Reworking a 66-residue minibinder against a DUF721 domain-containing protein

The target is a DUF721 domain-containing protein from Gammaproteobacteria, and the binder covers a surface where its helices meet its strands. On the helical side, target residues L21, I24, L25, A28 and A29 form a greasy patch edged by the positive charge of R32. On the strand side, A53, V61, I63 and I98 make a second greasy patch, with R56, K96 and E100 supplying charge around it. The starting minibinder lays two helices over this surface. Its first helix sends F11 to A29 and R32, while D12 and E15 form salt bridges with R32. Its second helix sets L39, F42, A43 and Y46 against the helical patch, then W52, I53 and I57 against the strands. Everything here, structures and outcomes alike, is computed by a structure prediction model rather than measured, and real binding may differ.

Target sequence: MRNNSGLTPINYCFDSKDNNLPRILKHAAYLRELDRKFQSKLPLALRGLCSIANIRENLLVVICYSQLEASKVRMHSRVILQIIQQDFKITAKKLKIIIESS
Starting binder sequence: PSFFQILLELFDKIEEKIIRMFENNRGSSDALEELIEILKKFAEKYQDYMEWIDERIDDDDEDDDN

Predicted starting complex, target first:
Amino acid sequence: MRNNSGLTPINYCFDSKDNNLPRILKHAAYLRELDRKFQSKLPLALRGLCSIANIRENLLVVICYSQLEASKVRMHSRVILQIIQQDFKITAKKLKIIIESS
Amino acid sequence: PSFFQILLELFDKIEEKIIRMFENNRGSSDALEELIEILKKFAEKYQDYMEWIDERIDDDDEDDDN
């Protein structure tokens, strides 16, 4: 007779077929930390007007919470892209602004 | 509140729960199970948020005329 010593695999709580939970949490933490650092590099007038939502190939996606904030962000898109390229070494040449109204 | 604000609130709740577990010097199964459920809810909402973003990017990539 054999016993597996009653040990449950420690990953059964997180073991869907591909461990999606750790991957998702890591990605969320990365973007949150990136956005924090990004805000600290922005001119004071632009801080808090947008948040980094995602980064795609050659595209920086930010989210704004009003048309007014989005207009200001769009007017300064060159500065925003310069900061992300120079200070964070991310090759994003286009800025996509998404407005989330609640 | 916005989806992004909801994600930030959930992230903050996760941090508070972890801190509370350390302060109470407890790893009770109830506390751990509650933390896992909060993490799962965060992951679900985060995936919904990423899909919502992707839908808006893909729609605009086709044609952005007003």

The first design carries S2V/E15F. In the starting binder, S2 lies against target Y65 and E100, and E15 pairs with R32. The design is predicted to bind about as well as its parent, so the starting binder remains the best design so far. V2 keeps Y65 but loses E100, and F15 finds no steady partner. Shifts in neighboring contacts may offset the lost salt bridge, though the contacts do not settle it.

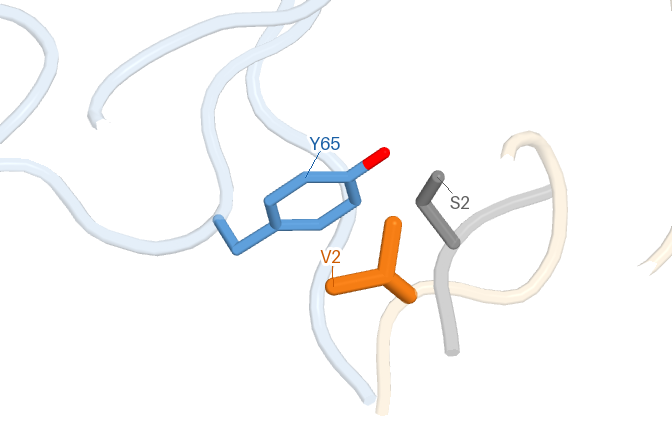
S2V beside target residue Y65, with the old side chain gray, the new one orange and the target blue; the old binder is laid onto the new pose. Throughout, dashed lines are the polar contacts of just the one model drawn; a bond that most other predictions lack is treated as absent in the text.

The next design combines P1Q/Y46F. P1 only grazes target S102, while Y46, in the second helix, packs on I24, H27 and A28 and hydrogen-bonds to H27. This is a better predicted binder and becomes the best design so far. F46 gives up the hydrogen bond, keeps the packing and adds L31. A purely greasy ring probably suits this patch, although P1Q changes alongside it.

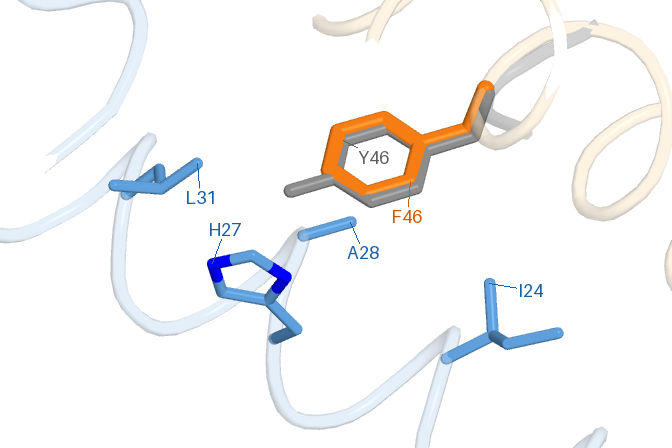
Y46F beside target residues I24, H27, A28 and L31.

F11E/A43Y alters both helices at the helical patch. F11 packs on target A29 and R32, and the small A43 sits against I24. Together the substitutions are predicted to be severely damaging, and neither is kept. The model gives no trustworthy placement for the binder, so there are no new contacts to interpret. Putting a charge where an aromatic ring met a largely greasy surface is a likely contributor, but the bulkier Y43 may matter too.

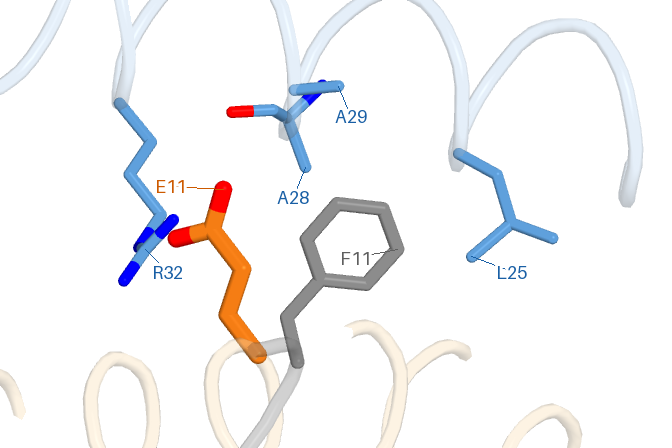
F11E beside target residues L25, A28, A29 and R32.

R56F/I57L works at the end of the second helix. The binder's R56 packs on target I98, and I57 packs on the target's own R56, L59 and V61. Predicted affinity is lower, and the parent stands. F56 still reaches I98, while L57 keeps L59 and V61 but trades R56 for K96. The contacts are nearly conserved, so they do not explain the loss.

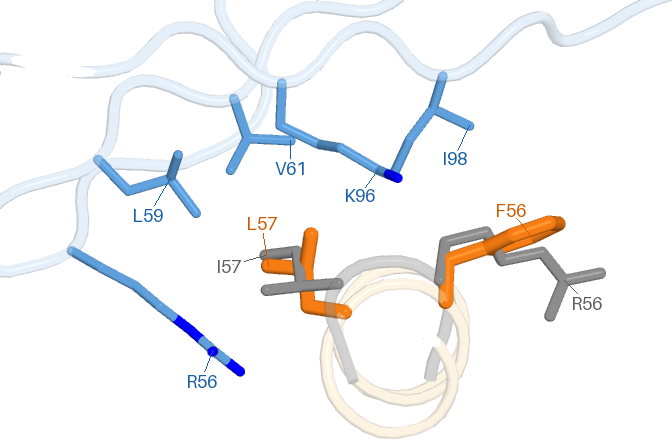
R56F and I57L beside target residues R56, L59, V61, K96 and I98.

F3L/Y49N/I57M touches three places. F3 makes a backbone hydrogen bond to target E100, Y49 hydrogen-bonds to E100 as well, and I57 has the strand contacts just described. The combination is a poorer predicted binder and is set aside. L3 keeps its backbone bond and M57 keeps all its packing, but N49 reaches nothing steadily. The lost link to E100 is one plausible cause, since asparagine is shorter than tyrosine.

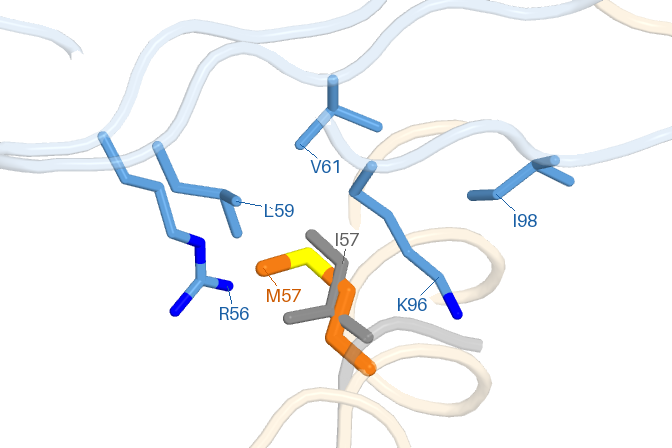
I57M beside target residues R56, L59, V61, K96 and I98.

F4L/I36M/D65V follows. F4 packs on target S51 and A53, I36 packs on F14, and D65 has no steady contact. The design is predicted to strengthen binding and is carried forward whole. L4 holds A53 but drops S51, M36 merely brushes L21, and V65 still touches nothing steadily. Nearby, L8 and F11 both gain A28. A smaller side chain at position 4 may let the first helix settle closer, but the three substitutions are not separated.

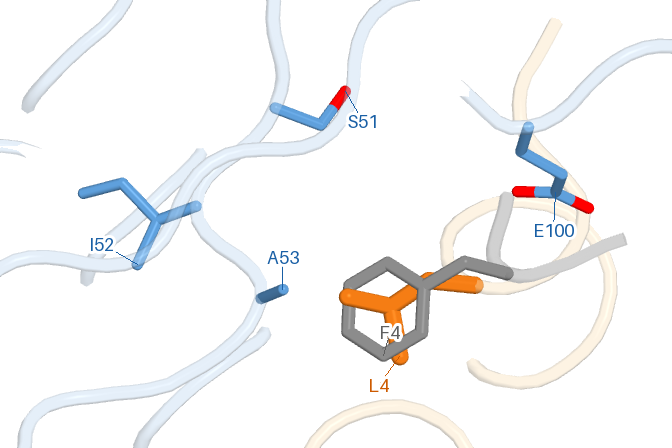
F4L beside target residues S51, I52, A53 and E100.

L8E/E15P strikes the first helix twice. L8 packs on target A28 and R32, and E15 pairs with R32. Predicted binding weakens, and the best design so far is unchanged. Neither E8 nor P15 makes a steady contact, and L4 and F11 lose packing as well. Proline commonly disrupts helices, and a charge suits A28 poorly, so either substitution could be responsible.

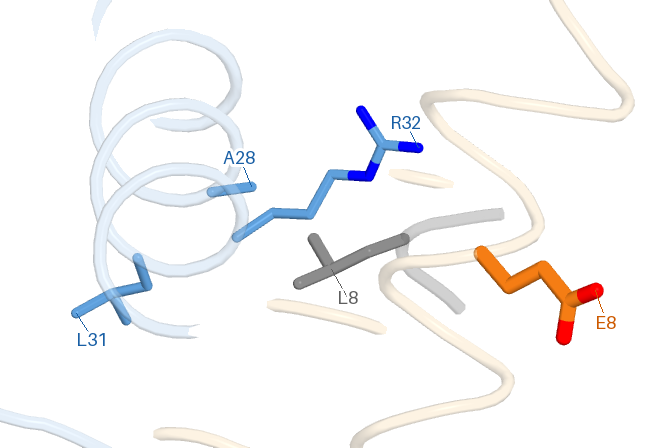
L8E beside target residues A28, L31 and R32.

F11Y/Q47R returns to the helical patch. F11 now packs on target L25, A28, A29 and R32, and Q47 rests on I24. The pair is predicted to be damaging and goes no further. Y11 retains only A29, and R47 hardly meets I24. The added polar group on tyrosine probably fits this greasy pocket less well, though the arginine may share the blame.

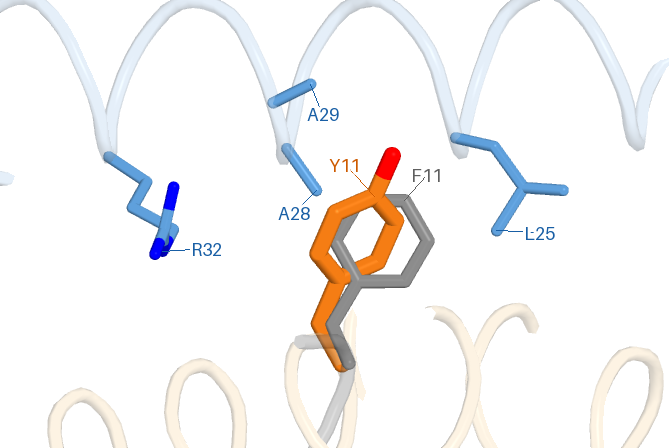
F11Y beside target residues L25, A28, A29 and R32.

F11L/K13I tries an aliphatic side chain at the same site. F11 has the four contacts just listed, while K13 has no steady one. The design is predicted to be tolerated, with no clear change, and is not adopted. L11 keeps A28, A29 and R32 and loses only L25, while I13 remains without a partner. Leucine is smaller than phenylalanine but equally greasy, which may be why most of the packing survives.

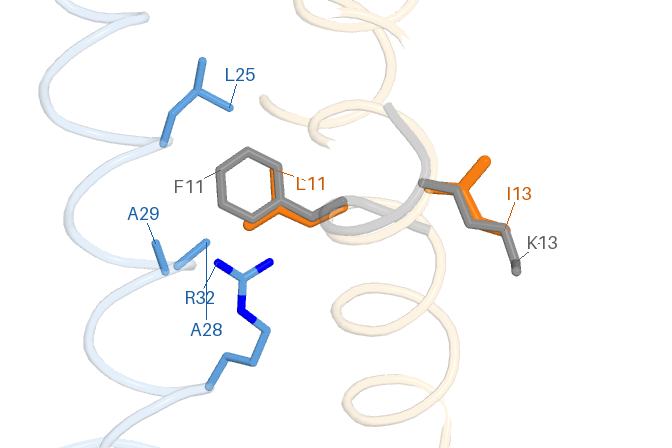
F11L and K13I beside target residues L25, A28, A29 and R32.

F3T/E62A changes the two ends of the binder. F3 hardly meets target E100 in this parent, and E62 has no steady contact. This is a better predicted binder, and both substitutions are carried forward. T3 hydrogen-bonds to E100 through its backbone and also through its side chain, while A62 touches nothing steadily. A small polar residue plausibly suits an acidic partner better than a phenyl ring does.

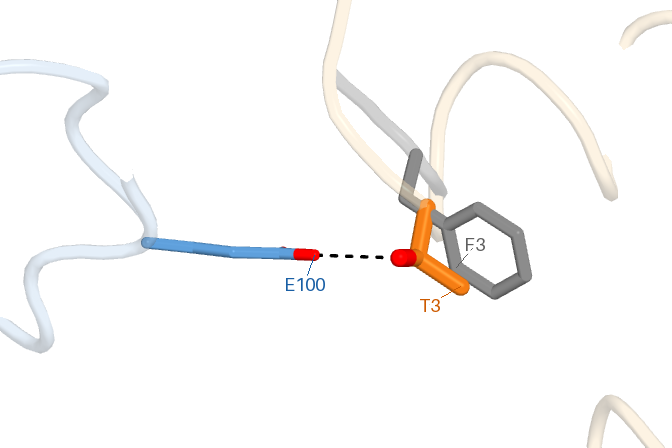
F3T beside target residue E100.

E15W/M50S places a large ring in the first helix and a small polar group in the second. E15 pairs with target R32, and M50 packs on H27 and L31. Predicted affinity is far lower, and the parent is retained. W15 and S50 both lack steady contacts, and F11 loses R32. Serine is probably too short and polar to replace methionine's packing, but the tryptophan's share is unknown.

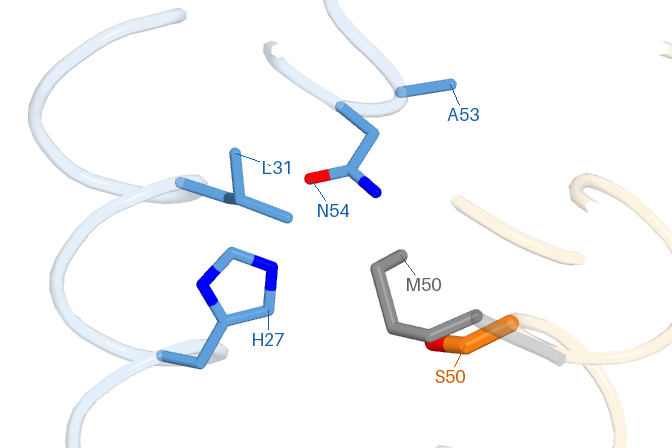
M50S beside target residues H27, L31, A53 and N54.

F11W/D64Q tests the largest aromatic at position 11. F11 has its four helical-patch contacts, and D64, near the binder's tail, forms a salt bridge with target R74. The design is a poorer predicted binder and is dropped. W11 keeps A29 and R32 but loses L25 and A28, and Q64 loses R74. Tryptophan may be too bulky here, while glutamine lacks the charge for a salt bridge.

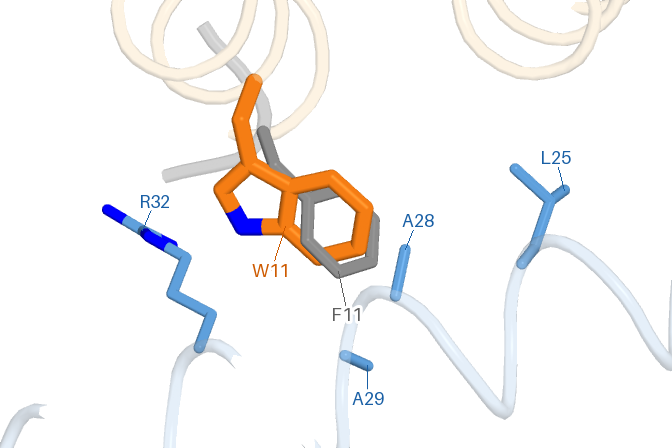
F11W beside target residues L25, A28, A29 and R32.

D12L/F42M/I57V covers both patches. D12 pairs with target R32, F42 packs on L25 and A28, and I57 packs on R56, L59 and V61. The three together are predicted to weaken binding greatly, so none is kept. L12 packs on A29 and R32 without a salt bridge, M42 makes no steady contact, and V57 retains only V61. Lost charge pairing and lost packing both fit the result, with no way to apportion it.

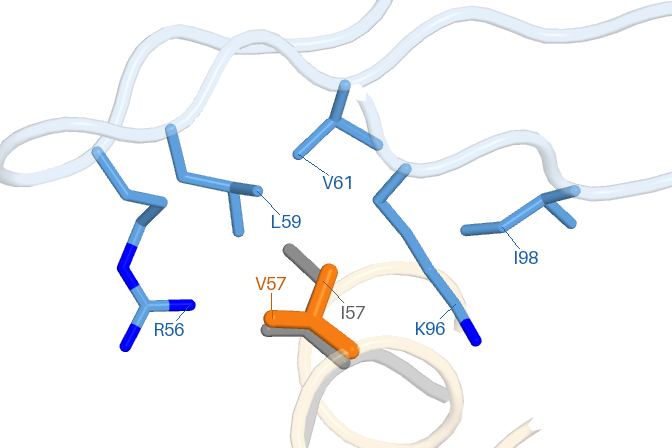
I57V beside target residues R56, L59, V61, K96 and I98.

L39F/K40F alters neighbors in the second helix. L39 packs on target L25, and K40 packs on and pairs with D18. The design is a far poorer predicted binder, and the parent stays. F39 still meets L25, whereas F40 moves to L21 and gives up D18. Losing the positive charge opposite D18 is a reasonable suspect, though the bulkier F39 cannot be excluded.

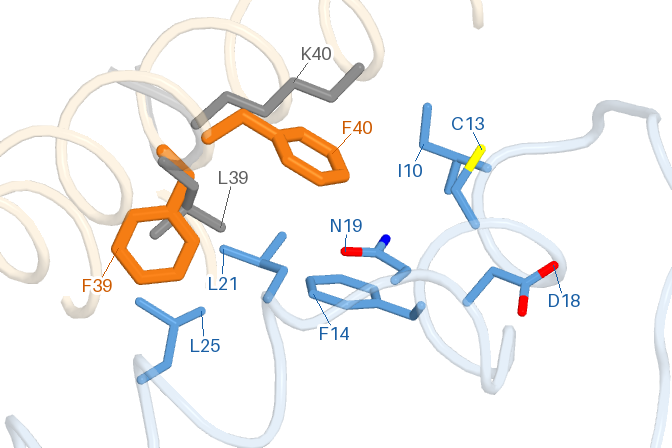
L39F and K40F beside target residues I10, C13, F14, D18, N19, L21 and L25.

Y49R/D58N changes the charge along the second helix. Y49 packs on and hydrogen-bonds to target E100, and D58 forms a salt bridge with R56. The pair is predicted to be advantageous and becomes the best design so far. R49 forms a salt bridge with E100, while N58 has no steady contact. Opposite charges at position 49 likely help, and D54 remains to pair with R56.

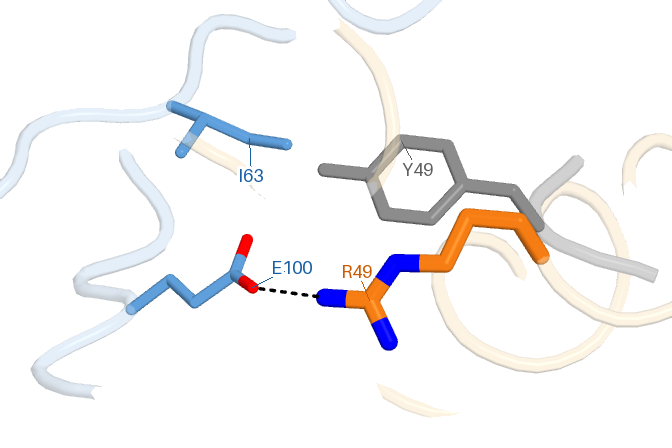
Y49R beside target residues I63 and E100.

Q47N/R49K makes two conservative swaps. Q47 packs on target I24, and R49 pairs with E100. Predicted binding is essentially unchanged, so the parent is kept. N47 still meets I24 and K49 still pairs with E100, which fits the shared positive charge of lysine and arginine.

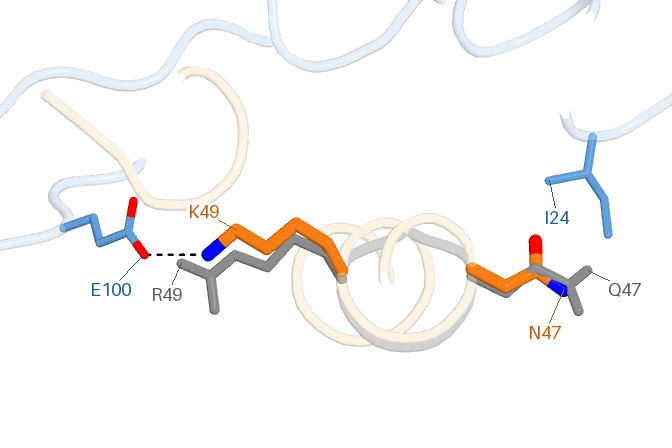
Q47N and R49K beside target residues I24 and E100.

E15H/D54S removes an acid from each helix. E15 packs on target I10 and pairs with R32, and D54 pairs with R56. The design is predicted to be damaging and is not carried forward. H15 has no steady contact, and S54 replaces the salt bridge with a hydrogen bond to R56. Weaker charge pairing is the likely theme, without showing which site matters more.

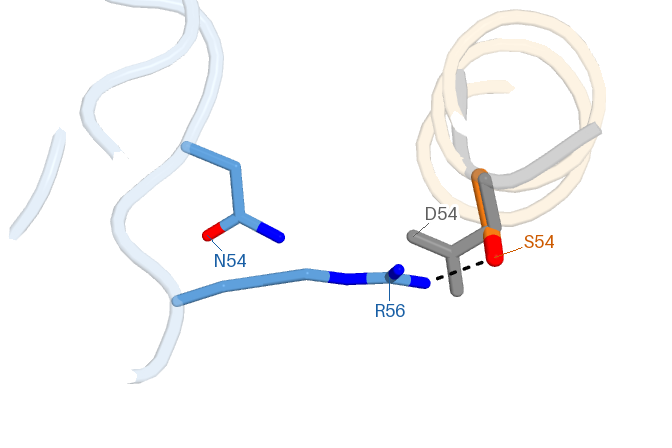
D54S beside target residues N54 and R56.

L39D/K40P revisits the neighboring pair. L39 packs on target F14 and L25, and K40 pairs with D18. The result is a far poorer predicted binder, and the parent remains in place. No reliable pose emerges, so contacts cannot be compared. An acid in a greasy spot and a proline within a helix are both plausible causes.

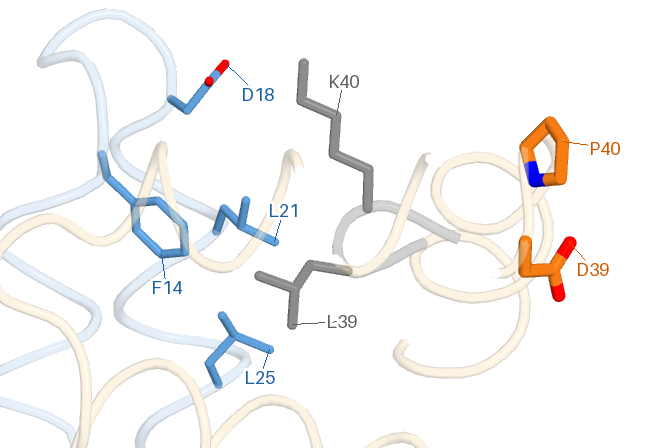
K40P and L39D beside target residues F14, D18, L21 and L25, with the variant laid onto the earlier design's pose.

The best design overall is therefore the one that gained Y49R/D58N, on top of P1Q/Y46F, F4L/I36M/D65V and F3T/E62A. It is a far better predicted binder than the starting one.

Final binder sequence: QSTLQILLELFDKIEEKIIRMFENNRGSSDALEELMEILKKFAEKFQDRMEWIDERINDDDADDVN

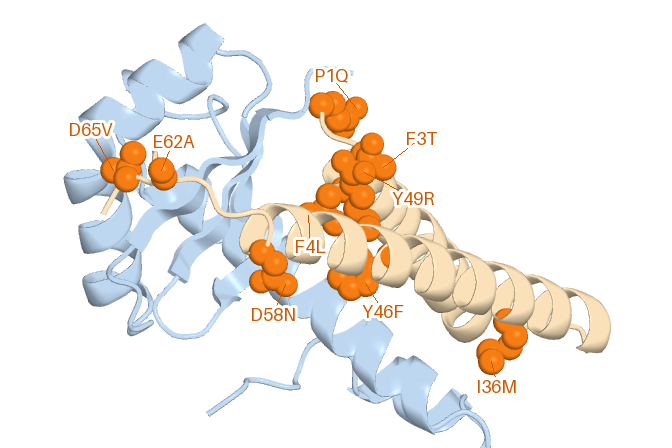
The whole final complex, with the target pale blue, the binder pale orange and the side chains that differ from the start shown as orange spheres.

For this target, the predictions favor greasy side chains facing the helical patch: phenylalanine at binder positions 42 and 46, leucine at 8 and 39, and methionine at 50. Position 11 favors phenylalanine, with leucine a plausible stand-in; glutamate, tyrosine and tryptophan all appear in poorer designs, each with a second substitution. Against the strands, isoleucine at 57 is the safest choice, because leucine, methionine and valine each come with a loss, though never alone. Charge belongs at the rim: arginine or lysine at 49 for E100, lysine at 40 for D18, and aspartate at 12 and 54 for R32 and R56. Threonine at 3 also suits E100. Glutamate at 15 is worth keeping for R32, but less firmly, since one design without it holds level. The main things to avoid are acids within the greasy patch, polar replacements for its packing residues, and proline inside the helices. Most of these substitutions were tried in company, so each is best tested alone before it is relied upon.